Researcher: A binder at this site has to cover exposed tryptophans and aliphatic side chains while accommodating the lysines, arginine and aspartates around them. The target is general stress protein 26 from Alphaproteobacteria, possibly a single domain of it.

Target sequence: MTKDHHDDTDMTPAEVQDRIWELAKKIDICMFTTWDGERQRSRPLSARVHRDQHAIYFLVDIEGHKNGEIERYPFVSLAWVDSGGHKYAVISGKAKLSNDRGKITELWSDWDKAWWEDANDPDIRLITVTPEDGELWDSPNRAVSLAKMAFAAVTGATPDMGDNAKVDL

Starting nanobody sequence: EVQLVESGGGLVQPGGSLRLSCAASGGTVSTFIIGWFRQAPGKEREFVAAISQIYGKTAYADSVKGRFTISADNSKNTAYLQMNSLKPEDTAVYYCAKYSGSDWGDWGQGTLVTVSS

Predicted structure:
Amino acid sequence: MTKDHHDDTDMTPAEVQDRIWELAKKIDICMFTTWDGERQRSRPLSARVHRDQHAIYFLVDIEGHKNGEIERYPFVSLAWVDSGGHKYAVISGKAKLSNDRGKITELWSDWDKAWWEDANDPDIRLITVTPEDGELWDSPNRAVSLAKMAFAAVTGATPDMGDNAKVDL
Amino acid sequence: EVQLVESGGGLVQPGGSLRLSCAASGGTVSTFIIGWFRQAPGKEREFVAAISQIYGKTAYADSVKGRFTISADNSKNTAYLQMNSLKPEDTAVYYCAKYSGSDWGDWGQGTLVTVSS
């Protein structure tokens, strides 16, 4: 029989949410999983985490196979793994492909020179992932269950508790 | 947290070569994007080069392409910047850093490179 913990070390849903965003930003590279109509496909991508915009951005090439997959099947999974193997964060959300030049220029960083000469390269496309839910594993001695919160920024309201406590990220 | 320590700076004549080292601890250099920056007195810190072993990719600032090479030795958990054909304009304090979530952090203390005749 599975039983919830009620000790002082349990994280609230708001704390889980905070930790997921923190880990995603800190780890950077995630495994980005799409559905191609037949099977799941995963690849590493550098995630540009913007909690203040409730978004995770990716700069990608127009010729990427995942672009067509996302347009047909927009629900994706993003997984971050701490190199030490003790912390894991997963975010599920909806992906949208666009050619938003203003946002692409805003997100452009020095590392992007590995792929494109500059931010004006016409082959650059933007994937925007809007998080919907997430899950955290934060210790070899402690499993933290998936939490889906009613509010992205907790205002002091008690989150939904129990097996169905899923909220938008 | 990853700790990065730069070494290998010094005085070199124009046209000379120098290799900088960035030793990492608290993290494995093959698992993150590591880069070099430099800052001349009175100027803003500027990007020099970066490497990701996960992607098998490198990036260079236009001012150093063809002269500088970034690499890593996983057995020593260390990234390197090989600087050839050095110019007085390359004089700066060189810093290494870890790329994280659209930003650079875990900066080292820096190592001074002086290119002077």

Modeller: None of these binders has been made or assayed; structures and outcomes alike are computed. In the starting model, binder I33, I54 and Y55 lie against target I29, while several binder side chains surround target W111. The binder's CDR3 loop reaches a more polar patch that includes target K26, D28 and R48.

Researcher: Each round makes swaps in the running best, initially this nanobody. What does A59M do in CDR2?

Modeller: Predicted binding is greatly reduced. The alanine sits against target W111, K113 and A114, whereas the methionine variant has no reliable placement on the target. I infer that there is little room for a longer side chain.

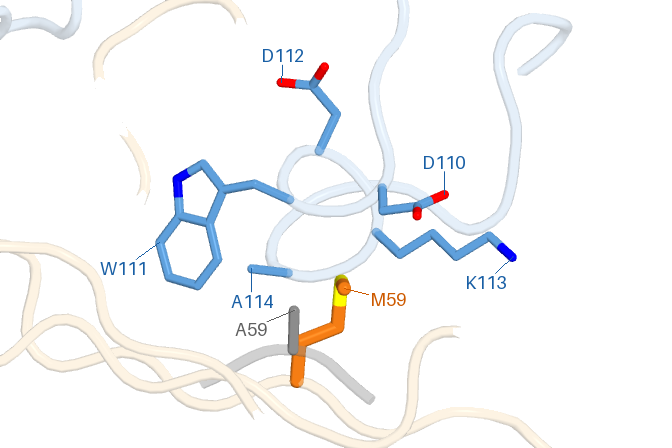
Binder swap A59M near target W111, K113 and A114, with the old side chain in gray, the new in orange and target residues in blue. Here and below, any dashes link polar atoms that lie close in one sampled model; the description keeps to bonds found in a majority of the models.

Researcher: What about I54V/Y99F/S102E, spanning CDR2 and CDR3?

Modeller: The combination is computed to be favorable and becomes the running best. Valine keeps isoleucine's contacts with target I29 and P44. Without its hydroxyl, binder residue 99 loses a hydrogen bond to target S109 and leaves D28, lying against R48, S109 and W111. Where serine touched target R48, glutamate forms a salt bridge to K25 and a hydrogen bond to H50. Elsewhere, binder W104 meets target W111, and binder Y55 loses its hydrogen bond to the target L45 backbone. The new charge pair may help, but no swap can be credited alone.

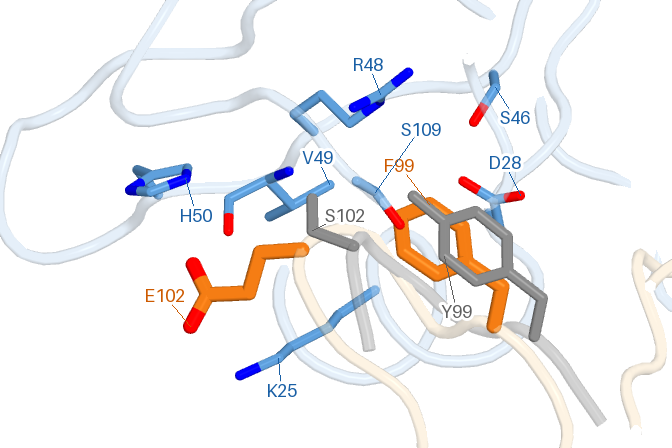
Binder swaps Y99F/S102E near target K25, D28, R48, H50 and S109.

Researcher: And V54N, at that new valine?

Modeller: It is computed to be strongly unfavorable. Valine covers target I29 and P44, but asparagine yields no dependable complex. An amide against these nonpolar side chains would probably shed water without gaining replacement hydrogen bonds.

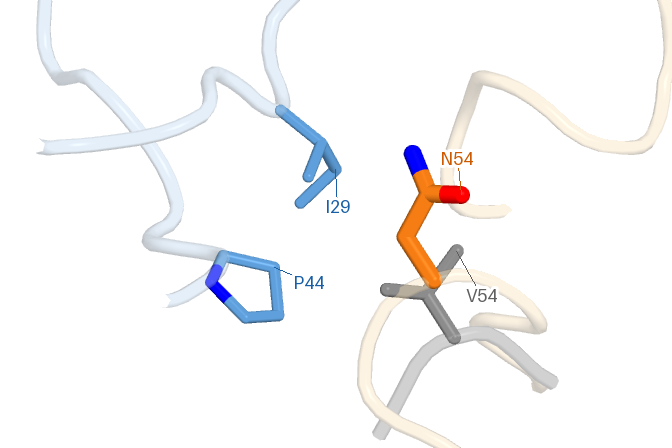
Binder swap V54N beside target I29 and P44.

Researcher: K57R keeps a positive charge in CDR2. How does it fare?

Modeller: Predicted binding is reduced, so lysine stays. It lies along target W111, A114 and W115. Arginine adds a hydrogen bond to the A114 backbone but leaves W111, and binder F99 loses target R48. The lost packing may outweigh the new bond.

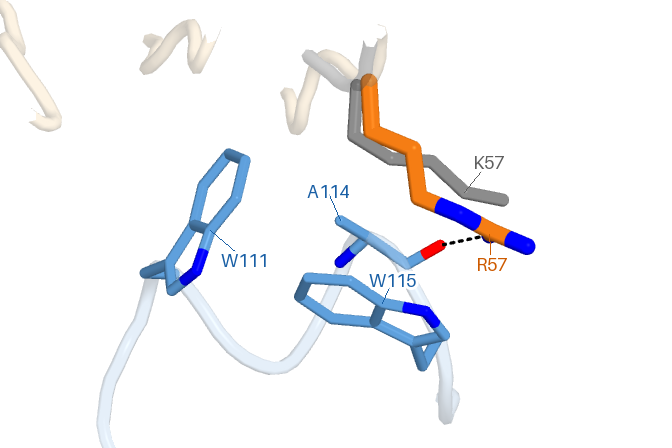
Binder swap K57R beside target W111, A114 and W115.

Researcher: What happens with I33P/I51T/S52T, across CDR1 and CDR2?

Modeller: There is a large reduction in predicted binding. In the running best, binder I33 touches target I29 and W111, binder S52 rests on that tryptophan, and binder I51 only grazes it. The variant cannot be placed with confidence. Proline could distort CDR1, though the threonines may also contribute.

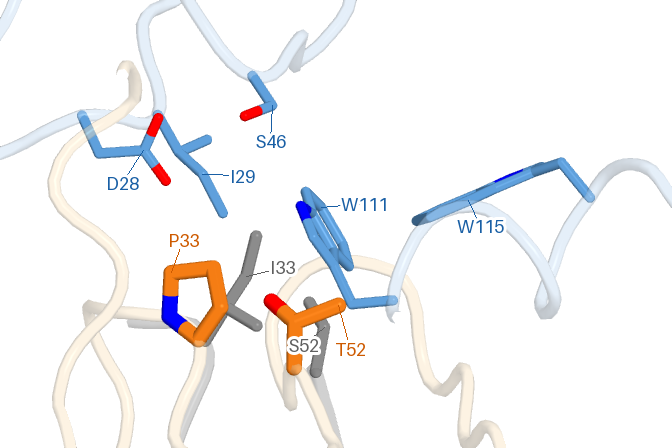
Binder swaps I33P/S52T near target I29, W111 and W115.

Researcher: And I33P/K57R/S100G, with a swap in each CDR?

Modeller: This set is computed to be highly unfavorable, with no trustworthy arrangement to inspect. Binder S100 only brushes target K25 and D28, while binder I33 and K57 both help cover target W111. Proline is shared with the previous round and is a plausible culprit, but neither round isolates it.

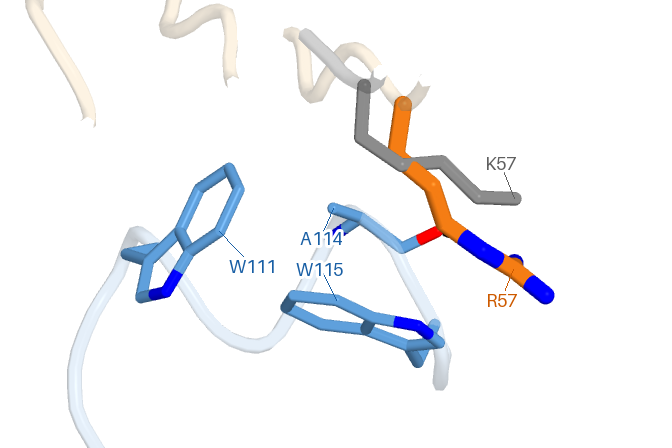
Binder swap K57R with target W111, A114 and W115.

Researcher: How does Y55V/K98S/G101N compare?

Modeller: Predicted binding is sharply reduced. Valine retains target I29, W111 and W115 and reaches P44, but loses tyrosine's contacts with L45 and S46, including the hydrogen bond to the S46 backbone. Serine gives up lysine's bond to the target K26 backbone. Asparagine pairs its backbone with target K25, whereas glycine paired with R48 and V49.

The neighbors shift too. Binder V54 loses target P44, binder F99 loses target R48, and binder E102 trades its salt bridge with target K25 for contact with R48. Binder F32 gains target K26, but this apparently cannot offset so broad a rearrangement.

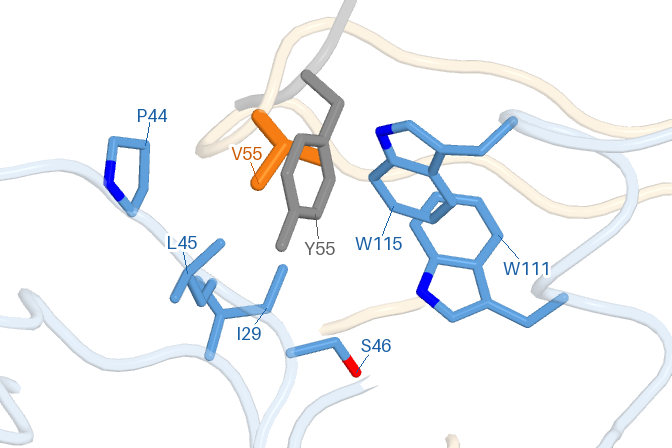
Binder swap Y55V among target I29, P44, L45, S46, W111 and W115.

Researcher: What does Y55D do by itself?

Modeller: It is computed to be very unfavorable, and no convincing complex emerges. Tyrosine spreads across target I29, L45, S46, W111 and W115. Aspartate would remove that broad ring and put a charge in largely nonpolar surroundings, a likely reason for the loss.

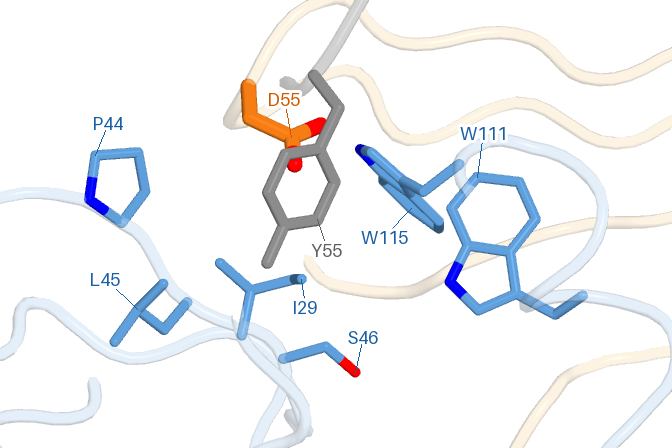
Binder swap Y55D facing target I29, L45, S46, W111 and W115.

Researcher: What about I33A/S52A/A59V?

Modeller: Predicted binding is much reduced, and the binder's position becomes uncertain. The original residues touch target I29 and W111 from position 33, W111 from 52, and K113 and A114 from 59. Shortening isoleucine could leave a gap, and valine could crowd the target helix, but these effects cannot be separated.

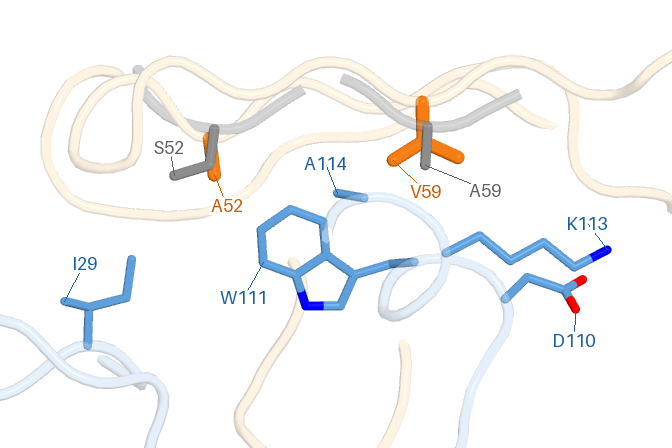
Binder swaps S52A/A59V near target W111, K113 and A114.

Researcher: How does G101L fare in CDR3?

Modeller: Leucine is computed to be strongly unfavorable, leaving no well-defined binding mode. Glycine's backbone forms hydrogen bonds with the backbone of target R48 and V49. A side chain may obstruct that close approach, which would also fit the lost pairing in the earlier variant containing G101N.

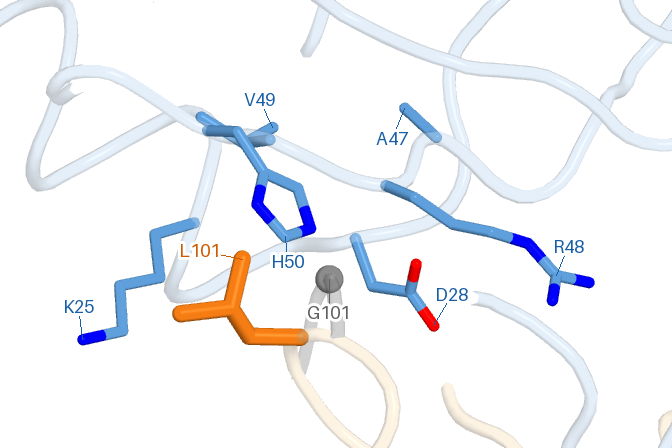
Binder swap G101L near target K25, D28, R48 and V49.

Researcher: And V54G?

Modeller: Predicted binding is greatly reduced, with no reliable pose. Glycine removes the side chain covering target I29 and P44 and may loosen the loop. Together with V54N, this suggests that the position needs some nonpolar bulk.

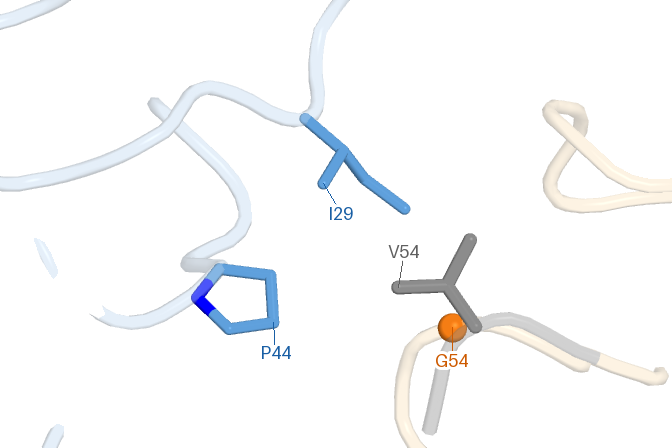
Binder swap V54G, laid onto the earlier design's pose, beside target I29 and P44.

Researcher: E102D shortens the acidic side chain in CDR3. What follows?

Modeller: Predicted binding is improved, making this the running best. Glutamate touches target K25 and H50. Aspartate keeps the hydrogen bond to H50, gives up the K25 salt bridge and settles against R48. The shorter reach may suit this spot better, so losing a salt bridge need not be a net cost.

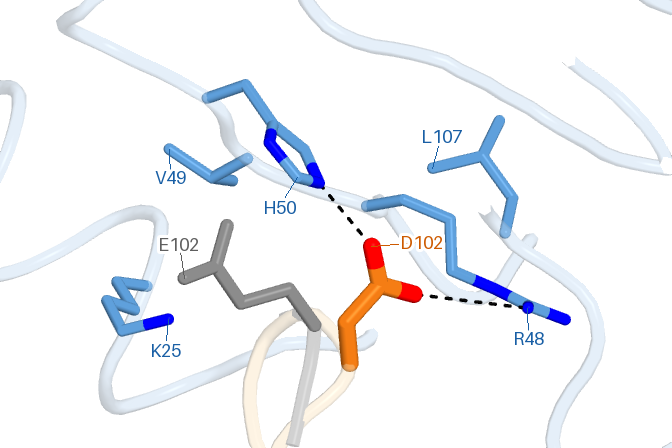
Binder swap E102D near target K25, R48 and H50.

Researcher: What does I33H do on that background?

Modeller: It is computed to be highly unfavorable, and the variant finds no credible fit. Histidine is flatter and more polar than isoleucine, and probably a poor match for target I29 and W111. This time the loss can be assigned to binder position 33 alone.

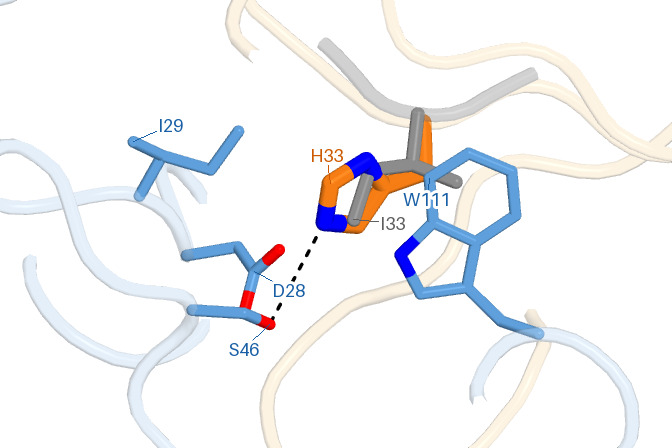
Binder swap I33H near target D28, I29, S46 and W111.

Researcher: And K57R, now that the binder carries D102?

Modeller: Predicted binding is essentially unchanged, and lysine is kept. Both side chains touch target A114 and W115, and arginine again bonds to the A114 backbone. Here lysine has no packing against target W111 to lose, which may explain the difference from the earlier round.

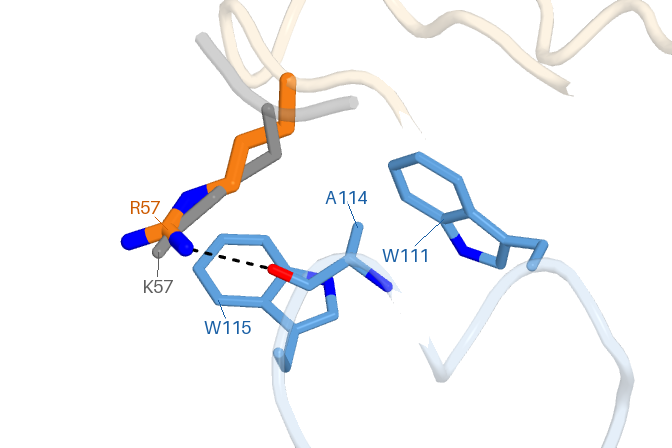
Binder swap K57R alongside target W111, A114 and W115.

Researcher: What about K57P?

Modeller: That swap is computed to be unfavorable. Proline still touches target A114 and W115, so the contacts do not explain the result. Its constraint on the CDR2 backbone is one possibility.

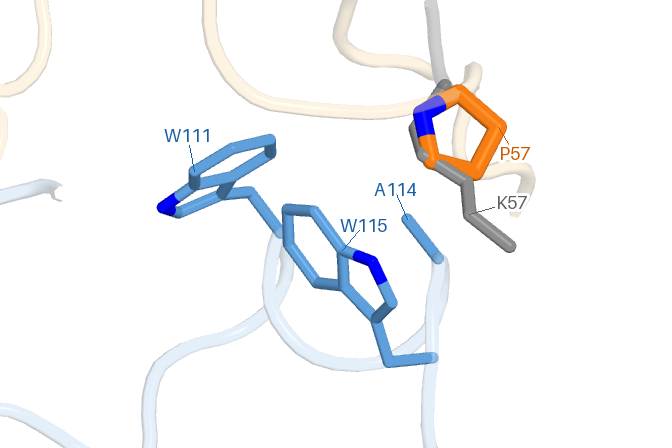
Binder swap K57P beside target W111, A114 and W115.

Researcher: Y55F removes a hydroxyl from CDR2. How does it compare?

Modeller: Predicted binding is improved, and F55 joins the running best. The hydrogen bond to the target S46 backbone goes, as does contact with W111. The ring keeps target L45, S46 and W115 and gains I29 and P44. Given the aspartate and valine variants, I infer that aromatic coverage matters more here than the hydroxyl.

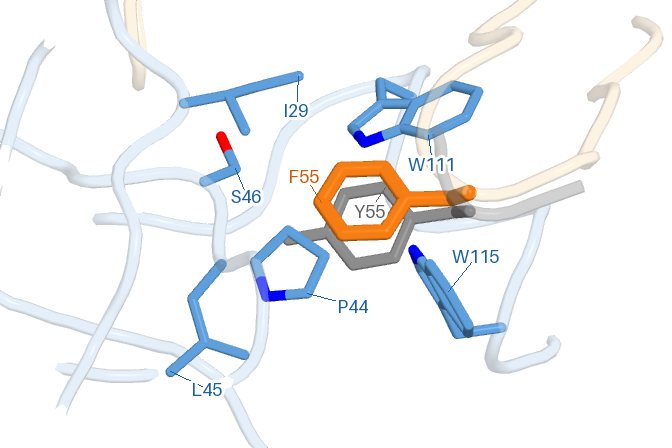
Binder swap Y55F among target I29, P44, L45, S46, W111 and W115.

Researcher: What happens with S52G/F99R/S100N?

Modeller: Together they are computed to be favorable, and all are carried forward. Glycine only grazes target W111, where serine rested against it. Arginine keeps phenylalanine's contact with W111 and makes a hydrogen bond to target S109, although its charge lies close to target R48. Residue 100 of the binder goes from glancing contacts to a backbone hydrogen bond with target K25.

Binder G101 also gains a backbone hydrogen bond with target D28, and binder D102 forms a salt bridge with target R48. This polar network may offset repulsion between the arginines, but each swap's share is unknown.

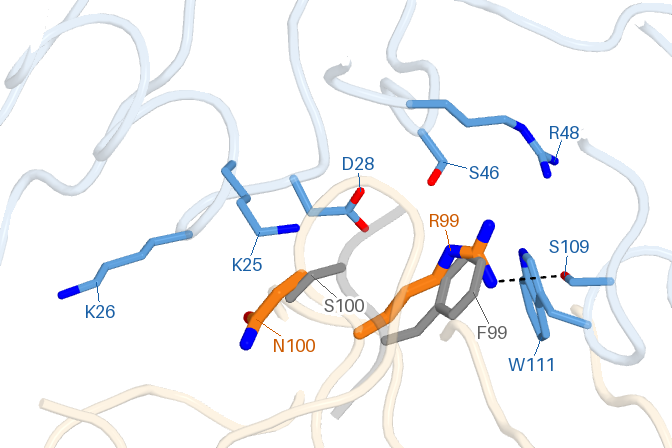
Binder swaps F99R/S100N near target K25, D28, R48, S109 and W111.

Researcher: And N100D, which adds a negative charge near the target's lysines?

Modeller: Predicted binding stays about the same, so asparagine remains. Aspartate keeps the backbone hydrogen bond with target K25 and adds packing and a salt bridge with K26. However, binder E1 loses its own bridge to that lysine, binder G101 loses its bond to target D28, and binder D102 its bridge to target R48. The gains and losses appear to cancel.

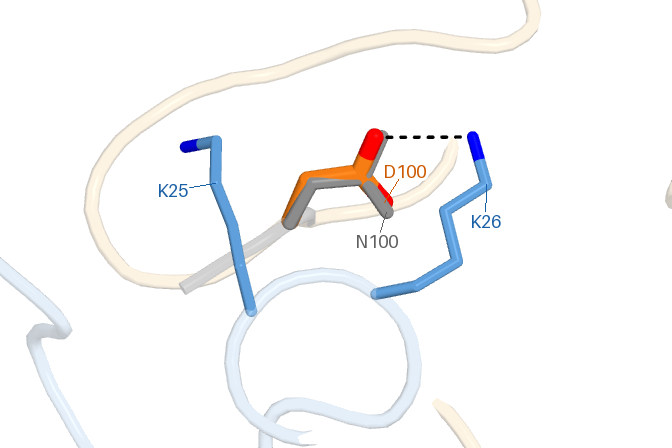
Binder swap N100D beside target K25 and K26.

Researcher: Which design comes out best overall?

Modeller: The one carrying S52G/I54V/Y55F/Y99R/S100N/S102D relative to the start. Its predicted binding is greatly improved, and its interface is modelled with confidence.

Final sequence: EVQLVESGGGLVQPGGSLRLSCAASGGTVSTFIIGWFRQAPGKEREFVAAIGQVFGKTAYADSVKGRFTISADNSKNTAYLQMNSLKPEDTAVYYCAKRNGDDWGDWGQGTLVTVSS

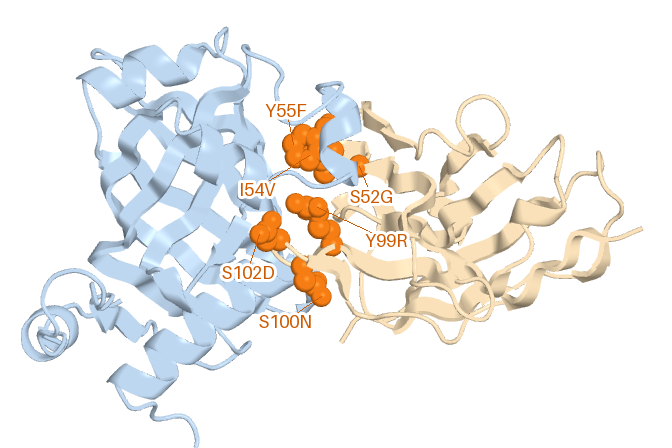
The whole final complex, with the target in pale blue, the binder in pale orange and side chains that differ from the start as orange spheres.

Researcher: So what does this target want from a binder?

Modeller: The predictions favor a nonpolar core over target I29, P44, W111 and W115. On the binder, that means isoleucine at 33, a branched aliphatic residue such as valine at 54, and an aromatic ring at 55, preferably phenylalanine. Beside target A114, they favor a small alanine at binder 59 and lysine at 57, where arginine is no better.

At the polar edge, they favor glycine at binder 101 for backbone pairing and a short acid at 102 beside target R48 and H50. Binder G52, R99 and N100 are supported as a group. They disfavor polar replacements in the core, stripping the side chain from 54, bulk at 59 or 101, and proline at 57 and possibly 33. An added hydrogen bond or salt bridge is best weighed against the contacts it displaces.